# Fitting a nanobody to YfcL

Our starting design is a 122-residue nanobody, set against a helical face of the YfcL protein from Catenovulum agarivorans.

The target: MADAQAYLDKIESKLDQLNETCSDDMLFVIGYLRGHIMLSAGYLEMDGQFEIEAINQATEASLNKAIEAGELEEQDQKYVWDLWAELTQL

The starting nanobody: QVQLVESGGGVVQAGGSLRLSCAASGSISKIDLMAWYRQAPGNVRRLVAAIDAETGKTNYEDSVRGRFTISRDNAENTVSLQMNSLKPEDTAIYYCNVIFRLPKLPGFFSSWGQGTQVTVSS

Backbone model:
């Protein structure tokens, strides 16, 4: 299994890179996704379940819950899921 | 804008103690998690200690358990790390991390401090 902290470091680096070059439309999307990833990973690390697969599953559950609660317009939902798909391939 | 300022690092002899402090400044509606990480040269940044800001539940890396104590002050948005019985292996740059919410914005935000050096001489 690849190391979960190294995985998160790659994700954060990619998001930082995108933040420097992104359109204004994407600034919100990047920050929104970063927050869900980091909180989900943080709770898993607290609970001793700090693994890549668990992080991905918890992040997706967190995003689905927020979207079901109406936090995002449909276009931002698409941007978030597209970006998430890119991050999980790092 | 939320900024984190670490303080309390320095040089100390093995067996000594240091107390790190990290204060989050800015408009914050709620803090969810607070943590200290450390990074030795050539290594990834690793968790040292974390605390759930609401419940006070803590977790520690095995190598520091019983020697380090994380604590928080929610009124001051501050997290501290009391480091006792320090060893040369504890030498690293220590970073605080806070995950928080902002007024009038959905979602969560993560911020890192700039780091404070801790050097433990043998």
């Amino acid at each position: 299994m690849a190391d979960a902290q190294a995985y998160l470091d790659k994700i954060e680096s990619k998001l930082d890179q995108l933040n420097e070059t992104c359109s204004d439309d994407m600034l919100f999307v990047i920050g929104y996704l970063r927050g869900h990833i980091m909180l989900s990973a943080g709770y898993l690390e607290m609970d001793g379940q700090f693994e890549i697969e668990a992080i991905n599953q918890a992040t997706e559950a967190s995003l689905n819950k927020a979207i079901e609660a109406g936090e995002l317009e449909e276009q931002d939902q698409k941007y978030v899921w597209d970006l998430w798909a890119e991050l999980t391939q790092l | 804008q939320v900024q984190l300022v670490e303080s309390g690092g320095g040089v100390v002899q093995a067996g000594g103690s240091l107390r790190l402090s990290c204060a989050a400044s800015g408009s914050i509606s709620k803090i969810d998690l607070m943590a200290w990480y450390r990074q030795a040269p050539g290594n990834v940044r690793r968790l040292v200690a974390a605390i759930d800001a609401e419940t006070g539940k803590t977790n520690y890396e095995d190598s520091v358990r019983g020697r380090f104590t994380i604590s928080r002050d929610n009124a001051e948005n501050t997290v501290s790390l009391q480091m006792n019985s320090l060893k040369p292996e504890d030498t690293a740059i220590y970073y605080c991390n806070v995950i928080f919410r902002l007024p009038k914005l959905p979602g969560f935000f993560s911020s890192w401090g700039q780091g404070t050096q801790v050097t433990v001489s043998s």

We number each chain sequentially, without an antibody scheme. The binder's CDR3 covers the target from F28 to L39, CDR1 meets L39, G42, Y43 and M46, and CDR2 gathers around M46. Framework residues add polar links to the target's D3, E12 and E45.

Every structure and binding outcome here comes from computation, and none has been measured. Each mutant carries one edit to the parent, meaning the best design up to that point.

## 1. N59M

We begin in the binder's CDR2, where N59 lies against the target's M46 and hydrogen-bonds to the backbone of its E45. The edit N59M is predicted to favor binding, and this mutant becomes the parent.

Methionine keeps the M46 contact but gives up the hydrogen bond, and the binder's Y37 also loses its bond to E45. A flexible, nonpolar neighbor for M46 may be worth more than those polar links.

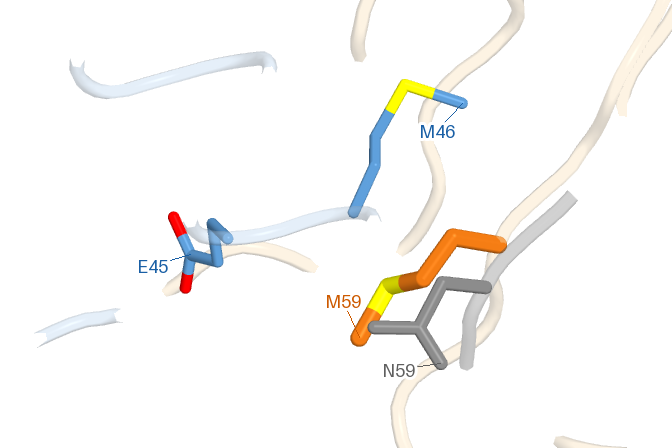
N59M beside the target's E45 and M46, with the old side chain in gray, the new one in orange and target residues in blue. Only one of the repeated predictions is pictured each time, with dashes for its possible hydrogen bonds; the text counts only contacts that most of the models share.

## 2. G107A

Over in CDR3, the binder's G107 just grazes the target's Y32, H36 and E71. With alanine there, predicted affinity is far lower than the parent's.

The new methyl group reaches Y32, but the binder's neighboring P106 loses both F28 and Y32 on the target. Perhaps the loop needs glycine's small size or backbone freedom to seat that proline.

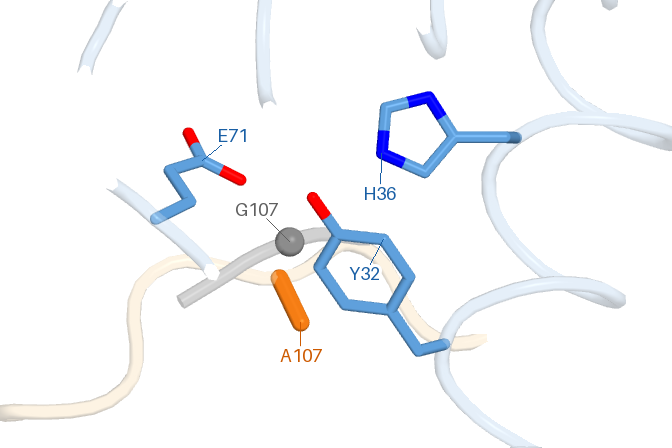
G107A with the target's Y32, H36 and E71.

## 3. A50V

The binder's A50, in CDR2, rests against the target's M46. Modelled engagement of the target by the A50V mutant persists about unchanged, so we keep the parent.

Valine still meets M46, while the binder's L33 picks up the target's Y43 and its D52 picks up M46. There seems to be room for a little more bulk, but no clear reward.

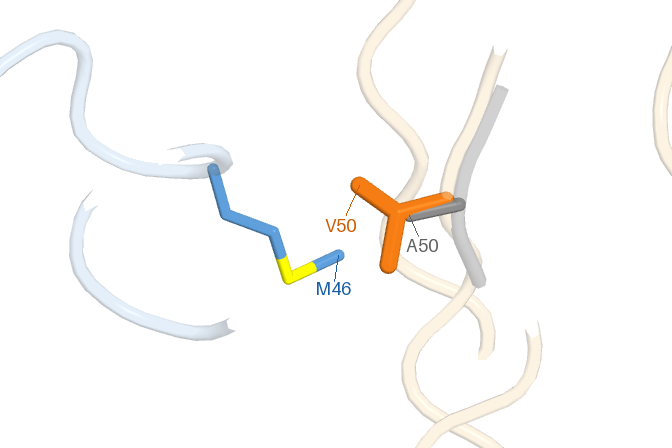
A50V with the target's M46.

## 4. T58S

Also in CDR2, the binder's T58 has only a glancing contact with the target's M46. Against the parent, T58S likely ties on predicted binding, and we leave it behind.

Serine is just as peripheral, so the missing methyl group probably contributed little. A new contact between the binder's L105 and the target's F28 makes no evident difference.

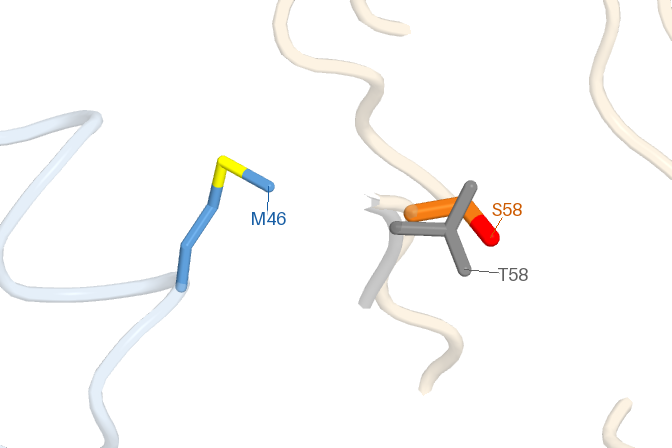
T58S with the target's M46.

## 5. G107I

Back to the binder's G107, at the fringe of the target's Y32, H36 and E71. Putting isoleucine at this CDR3 position strongly disfavors binding in the prediction.

The mutant cannot be placed reliably on the target, so we have no new contacts to interpret. Taken with alanine, the result suggests that this loop has little tolerance for a side chain at 107.

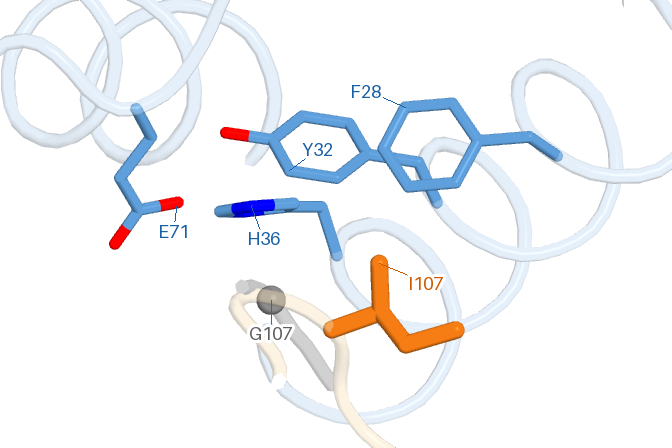
G107I with the target's F28, Y32, H36 and E71.

## 6. S110N

Further along CDR3, the binder's S110 sits against the target's R34 and M38 in the current parent. The S110N mutant's computed affinity is lower.

Asparagine only skims R34, M38 and the nearby E12. Its longer, polar side chain may be a poor match for a surface offering methionine and the hydrocarbon stem of arginine.

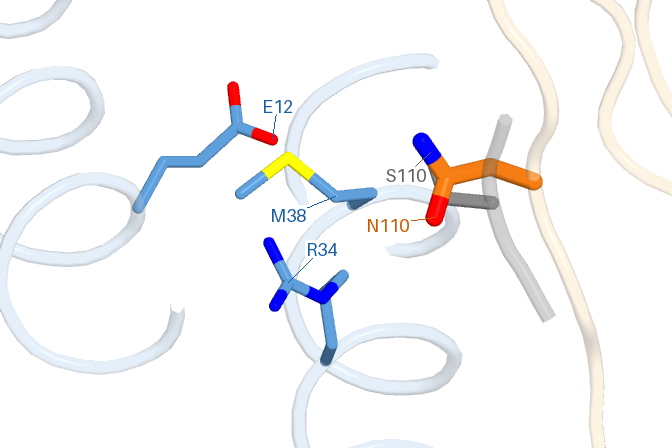
S110N with the target's E12, R34 and M38.

## 7. D32R

Now to CDR1, where the binder's D32 brushes the target's L39 and Y43. With D32R, predicted engagement stays much the same, and the parent stands.

Yet plenty moves. Arginine leans on L39 and hydrogen-bonds to Y43. The binder's D52 also engages Y43, and its F109 reaches the target's F28, while its F108 loses the target's H36. These changes may offset one another; added contacts alone don't guarantee a better design.

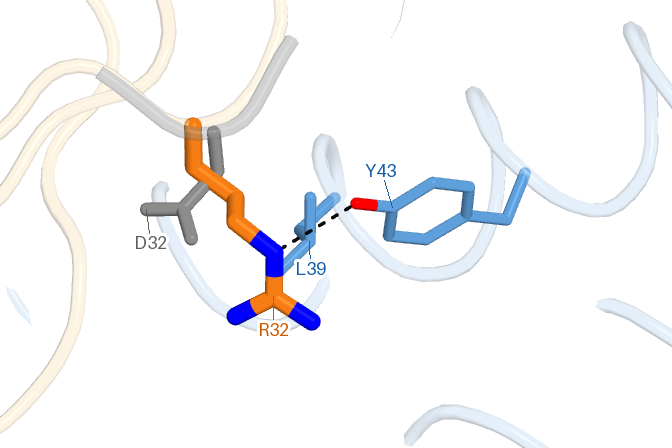
D32R with the target's L39 and Y43.

## 8. M59L

We return to the binder's M59, the CDR2 residue lying against the target's M46. In the model, M59L likely loses to the parent on binding.

Leucine contacts both M46 and E45, so the contacts themselves don't explain the drop. Being nonpolar is apparently not enough here: methionine's unbranched, flexible chain may fit where leucine's branch is awkward.

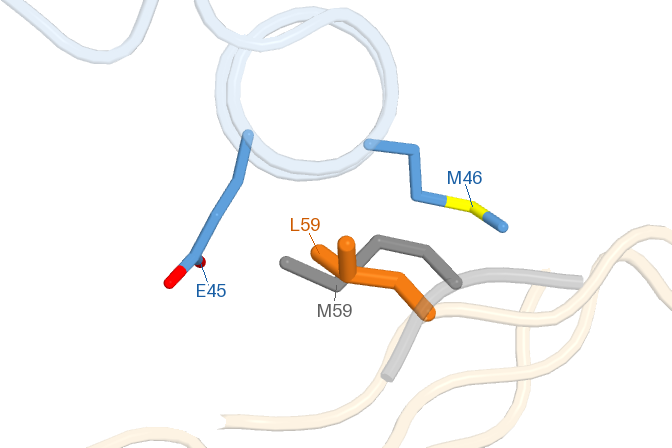
M59L with the target's E45 and M46.

## 9. S110V

Here again is the binder's S110, against the target's R34 and M38. The edit S110V is expected to favor binding, and it joins N59M in a new parent.

Valine keeps both partners. Elsewhere, the binder's D32 gains the target's L39, its P106 loses Y32, and its W112 loses a hydrogen bond to E12. Set beside asparagine, valine suggests that this spot prefers a compact, nonpolar group.

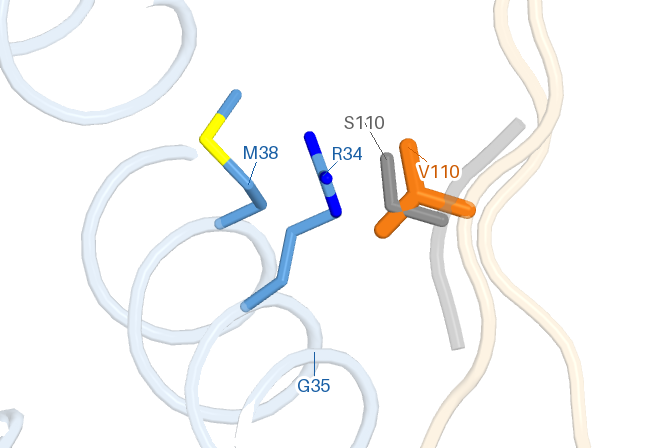
S110V with the target's R34, G35 and M38.

## 10. I99T

The binder's I99, in CDR3, nestles against the target's M38 and L39. Change it to threonine, and the affinity we compute is much lower than the parent's.

Threonine holds on to L39 but loses M38, and the binder's V110 slips away from the target's R34. Shortening the side chain and adding a hydroxyl probably disrupts a hydrophobic cluster at the heart of the interface.

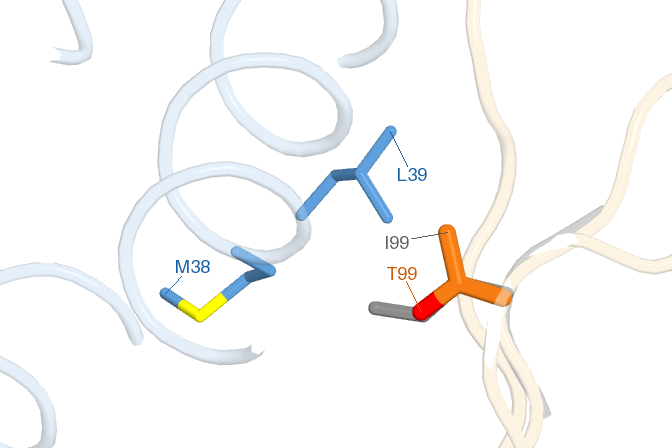
I99T with the target's M38 and L39.

## 11. F108Y

The ring of the binder's F108, also in CDR3, lies across the target's G35, H36 and L39. Predicted engagement by the F108Y mutant is essentially unchanged, so phenylalanine stays.

Tyrosine meets the same residues. Glycine leaves an open patch on a helix, which either flat ring can presumably cover, and the hydroxyl adds no evident benefit.

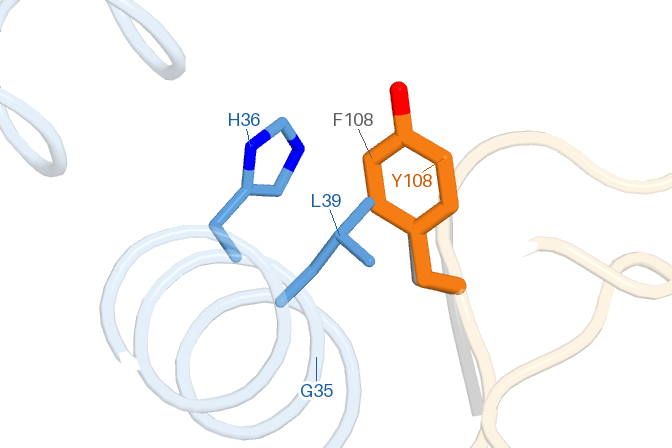
F108Y with the target's G35, H36 and L39.

## 12. F108N

Now we swap that same binder ring, over the target's G35, H36 and L39, for asparagine. F108N likely falls behind the parent in predicted binding.

Asparagine retains G35 and L39 but loses H36, and the binder's D32 lets go of L39. The binder's P106, F109 and W112 gain contacts with the target's Y32, G31 and E12, respectively. These apparently cannot replace a broad aromatic surface.

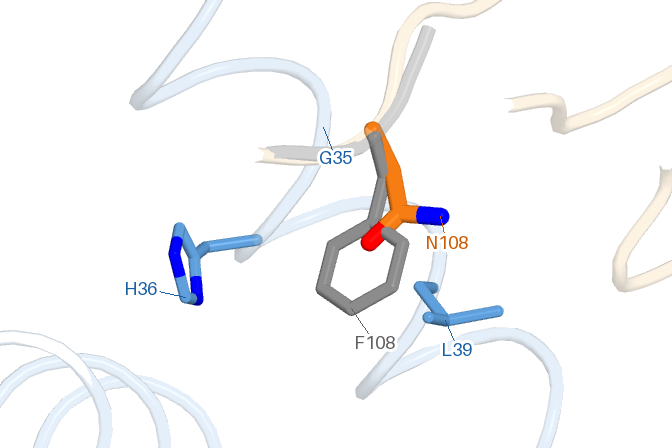
F108N with the target's G35, H36 and L39.

## 13. I51M

In CDR2, the binder's I51 makes only slight contact with the target's M46. The edit I51M has a roughly neutral influence on modelled binding, and we don't carry it forward.

Methionine remains at the margin, although the binder's L33 gains the target's Y43. Like position 58, this one probably contributes little directly.

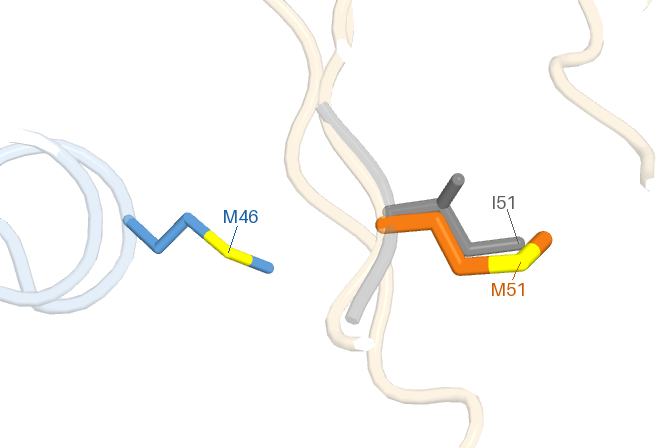
I51M with the target's M46.

## 14. D52F

Next door, the binder's D52 lightly touches the target's Y43 and M46. The D52F mutant's predicted affinity is far below the parent's.

No trustworthy arrangement of the complex emerges, so contacts can't tell us why. A phenyl ring may crowd the site, or the aspartate may help shape CDR2. Either way, light contact doesn't mean a position is free to change.

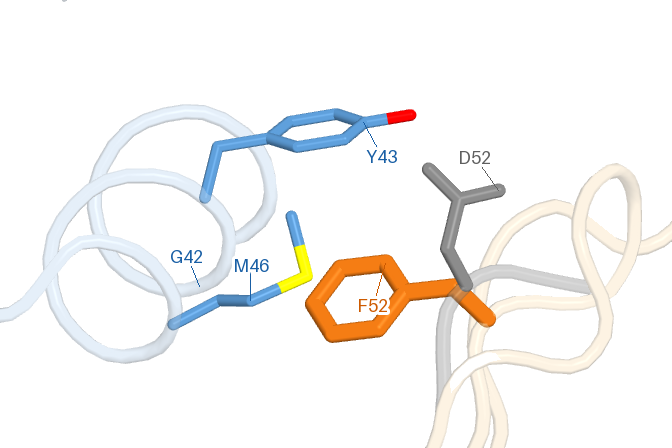
D52F with the target's G42, Y43 and M46.

## 15. A50Y

We revisit the binder's A50, whose methyl group meets the target's M46. With tyrosine in its place, computed engagement of the target wanes.

The ring reaches G42, E45 and M46, and the tyrosine hydrogen-bonds to E45. However, the salt bridge between the binder's R46 and the target's D3 disappears. Since valine is tolerated, a plausible reading is that the larger ring nudges the binder out of position.

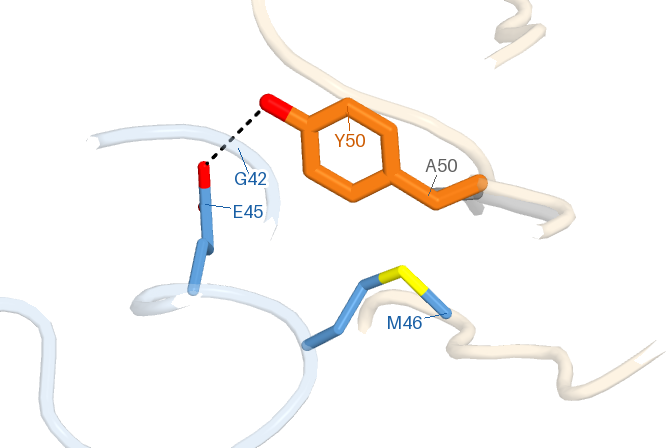
A50Y with the target's G42, E45 and M46.

## 16. L33Y

In CDR1, the binder's L33 contacts the target's L39 and G42 in the current parent. L33Y likely wins on predicted binding, and we carry it forward.

Tyrosine spans L39, G42, Y43 and M46. The binder's D32 gains a backbone hydrogen bond with Y43, and its D52 settles against Y43 too, though its K57 loses contact with M46. The ring probably fills the opening above the target's G42 better than leucine does.

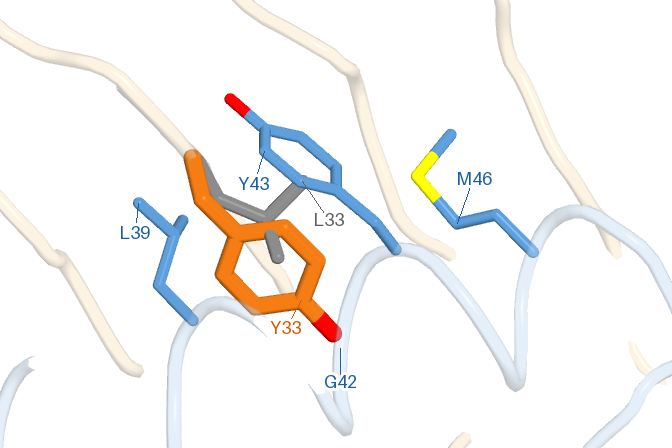
L33Y with the target's L39, G42, Y43 and M46.

## What this target wants

The best design overall combines L33Y, N59M and S110V. It is predicted to bind far better than the start, with a confidently modelled interface.

Its sequence: QVQLVESGGGVVQAGGSLRLSCAASGSISKIDYMAWYRQAPGNVRRLVAAIDAETGKTMYEDSVRGRFTISRDNAENTVSLQMNSLKPEDTAIYYCNVIFRLPKLPGFFVSWGQGTQVTVSS

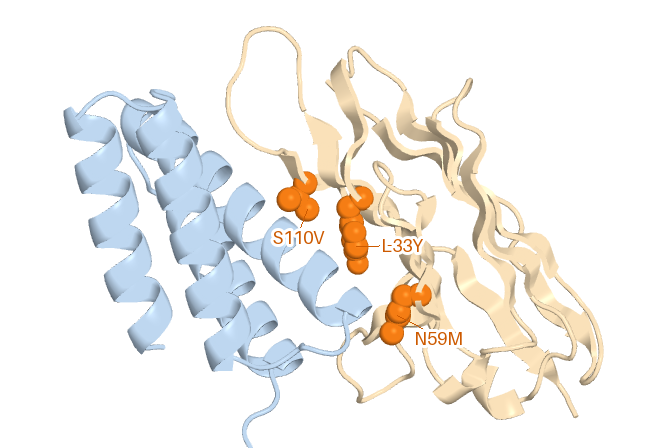
The final complex, with the target in pale blue, the binder in pale orange and side chains that differ from the start as orange spheres.

The predictions favor well-fitted, largely nonpolar cover along the target's helical face. On the binder, that means aromatic rings near the target's glycines: tyrosine at 33 over G42, and phenylalanine or tyrosine at 108 over G35. They favor isoleucine at 99 against the target's M38 and L39, and compact valine at 110 against R34 and M38. Around the target's M46, they prefer flexible methionine at binder position 59 and a small residue at 50. Salt bridges from the binder's R46 to the target's D3, and from its K57 to D47, remain in the final model, though no edit tests them directly.

The predictions also favor keeping the binder's G107 and D52. They argue against large rings at 50 and 52, leucine at 59, and small polar replacements at 99 and 108 or asparagine at 110. Above all, they reward a side chain whose size and shape suit its site, even at the cost of a hydrogen bond.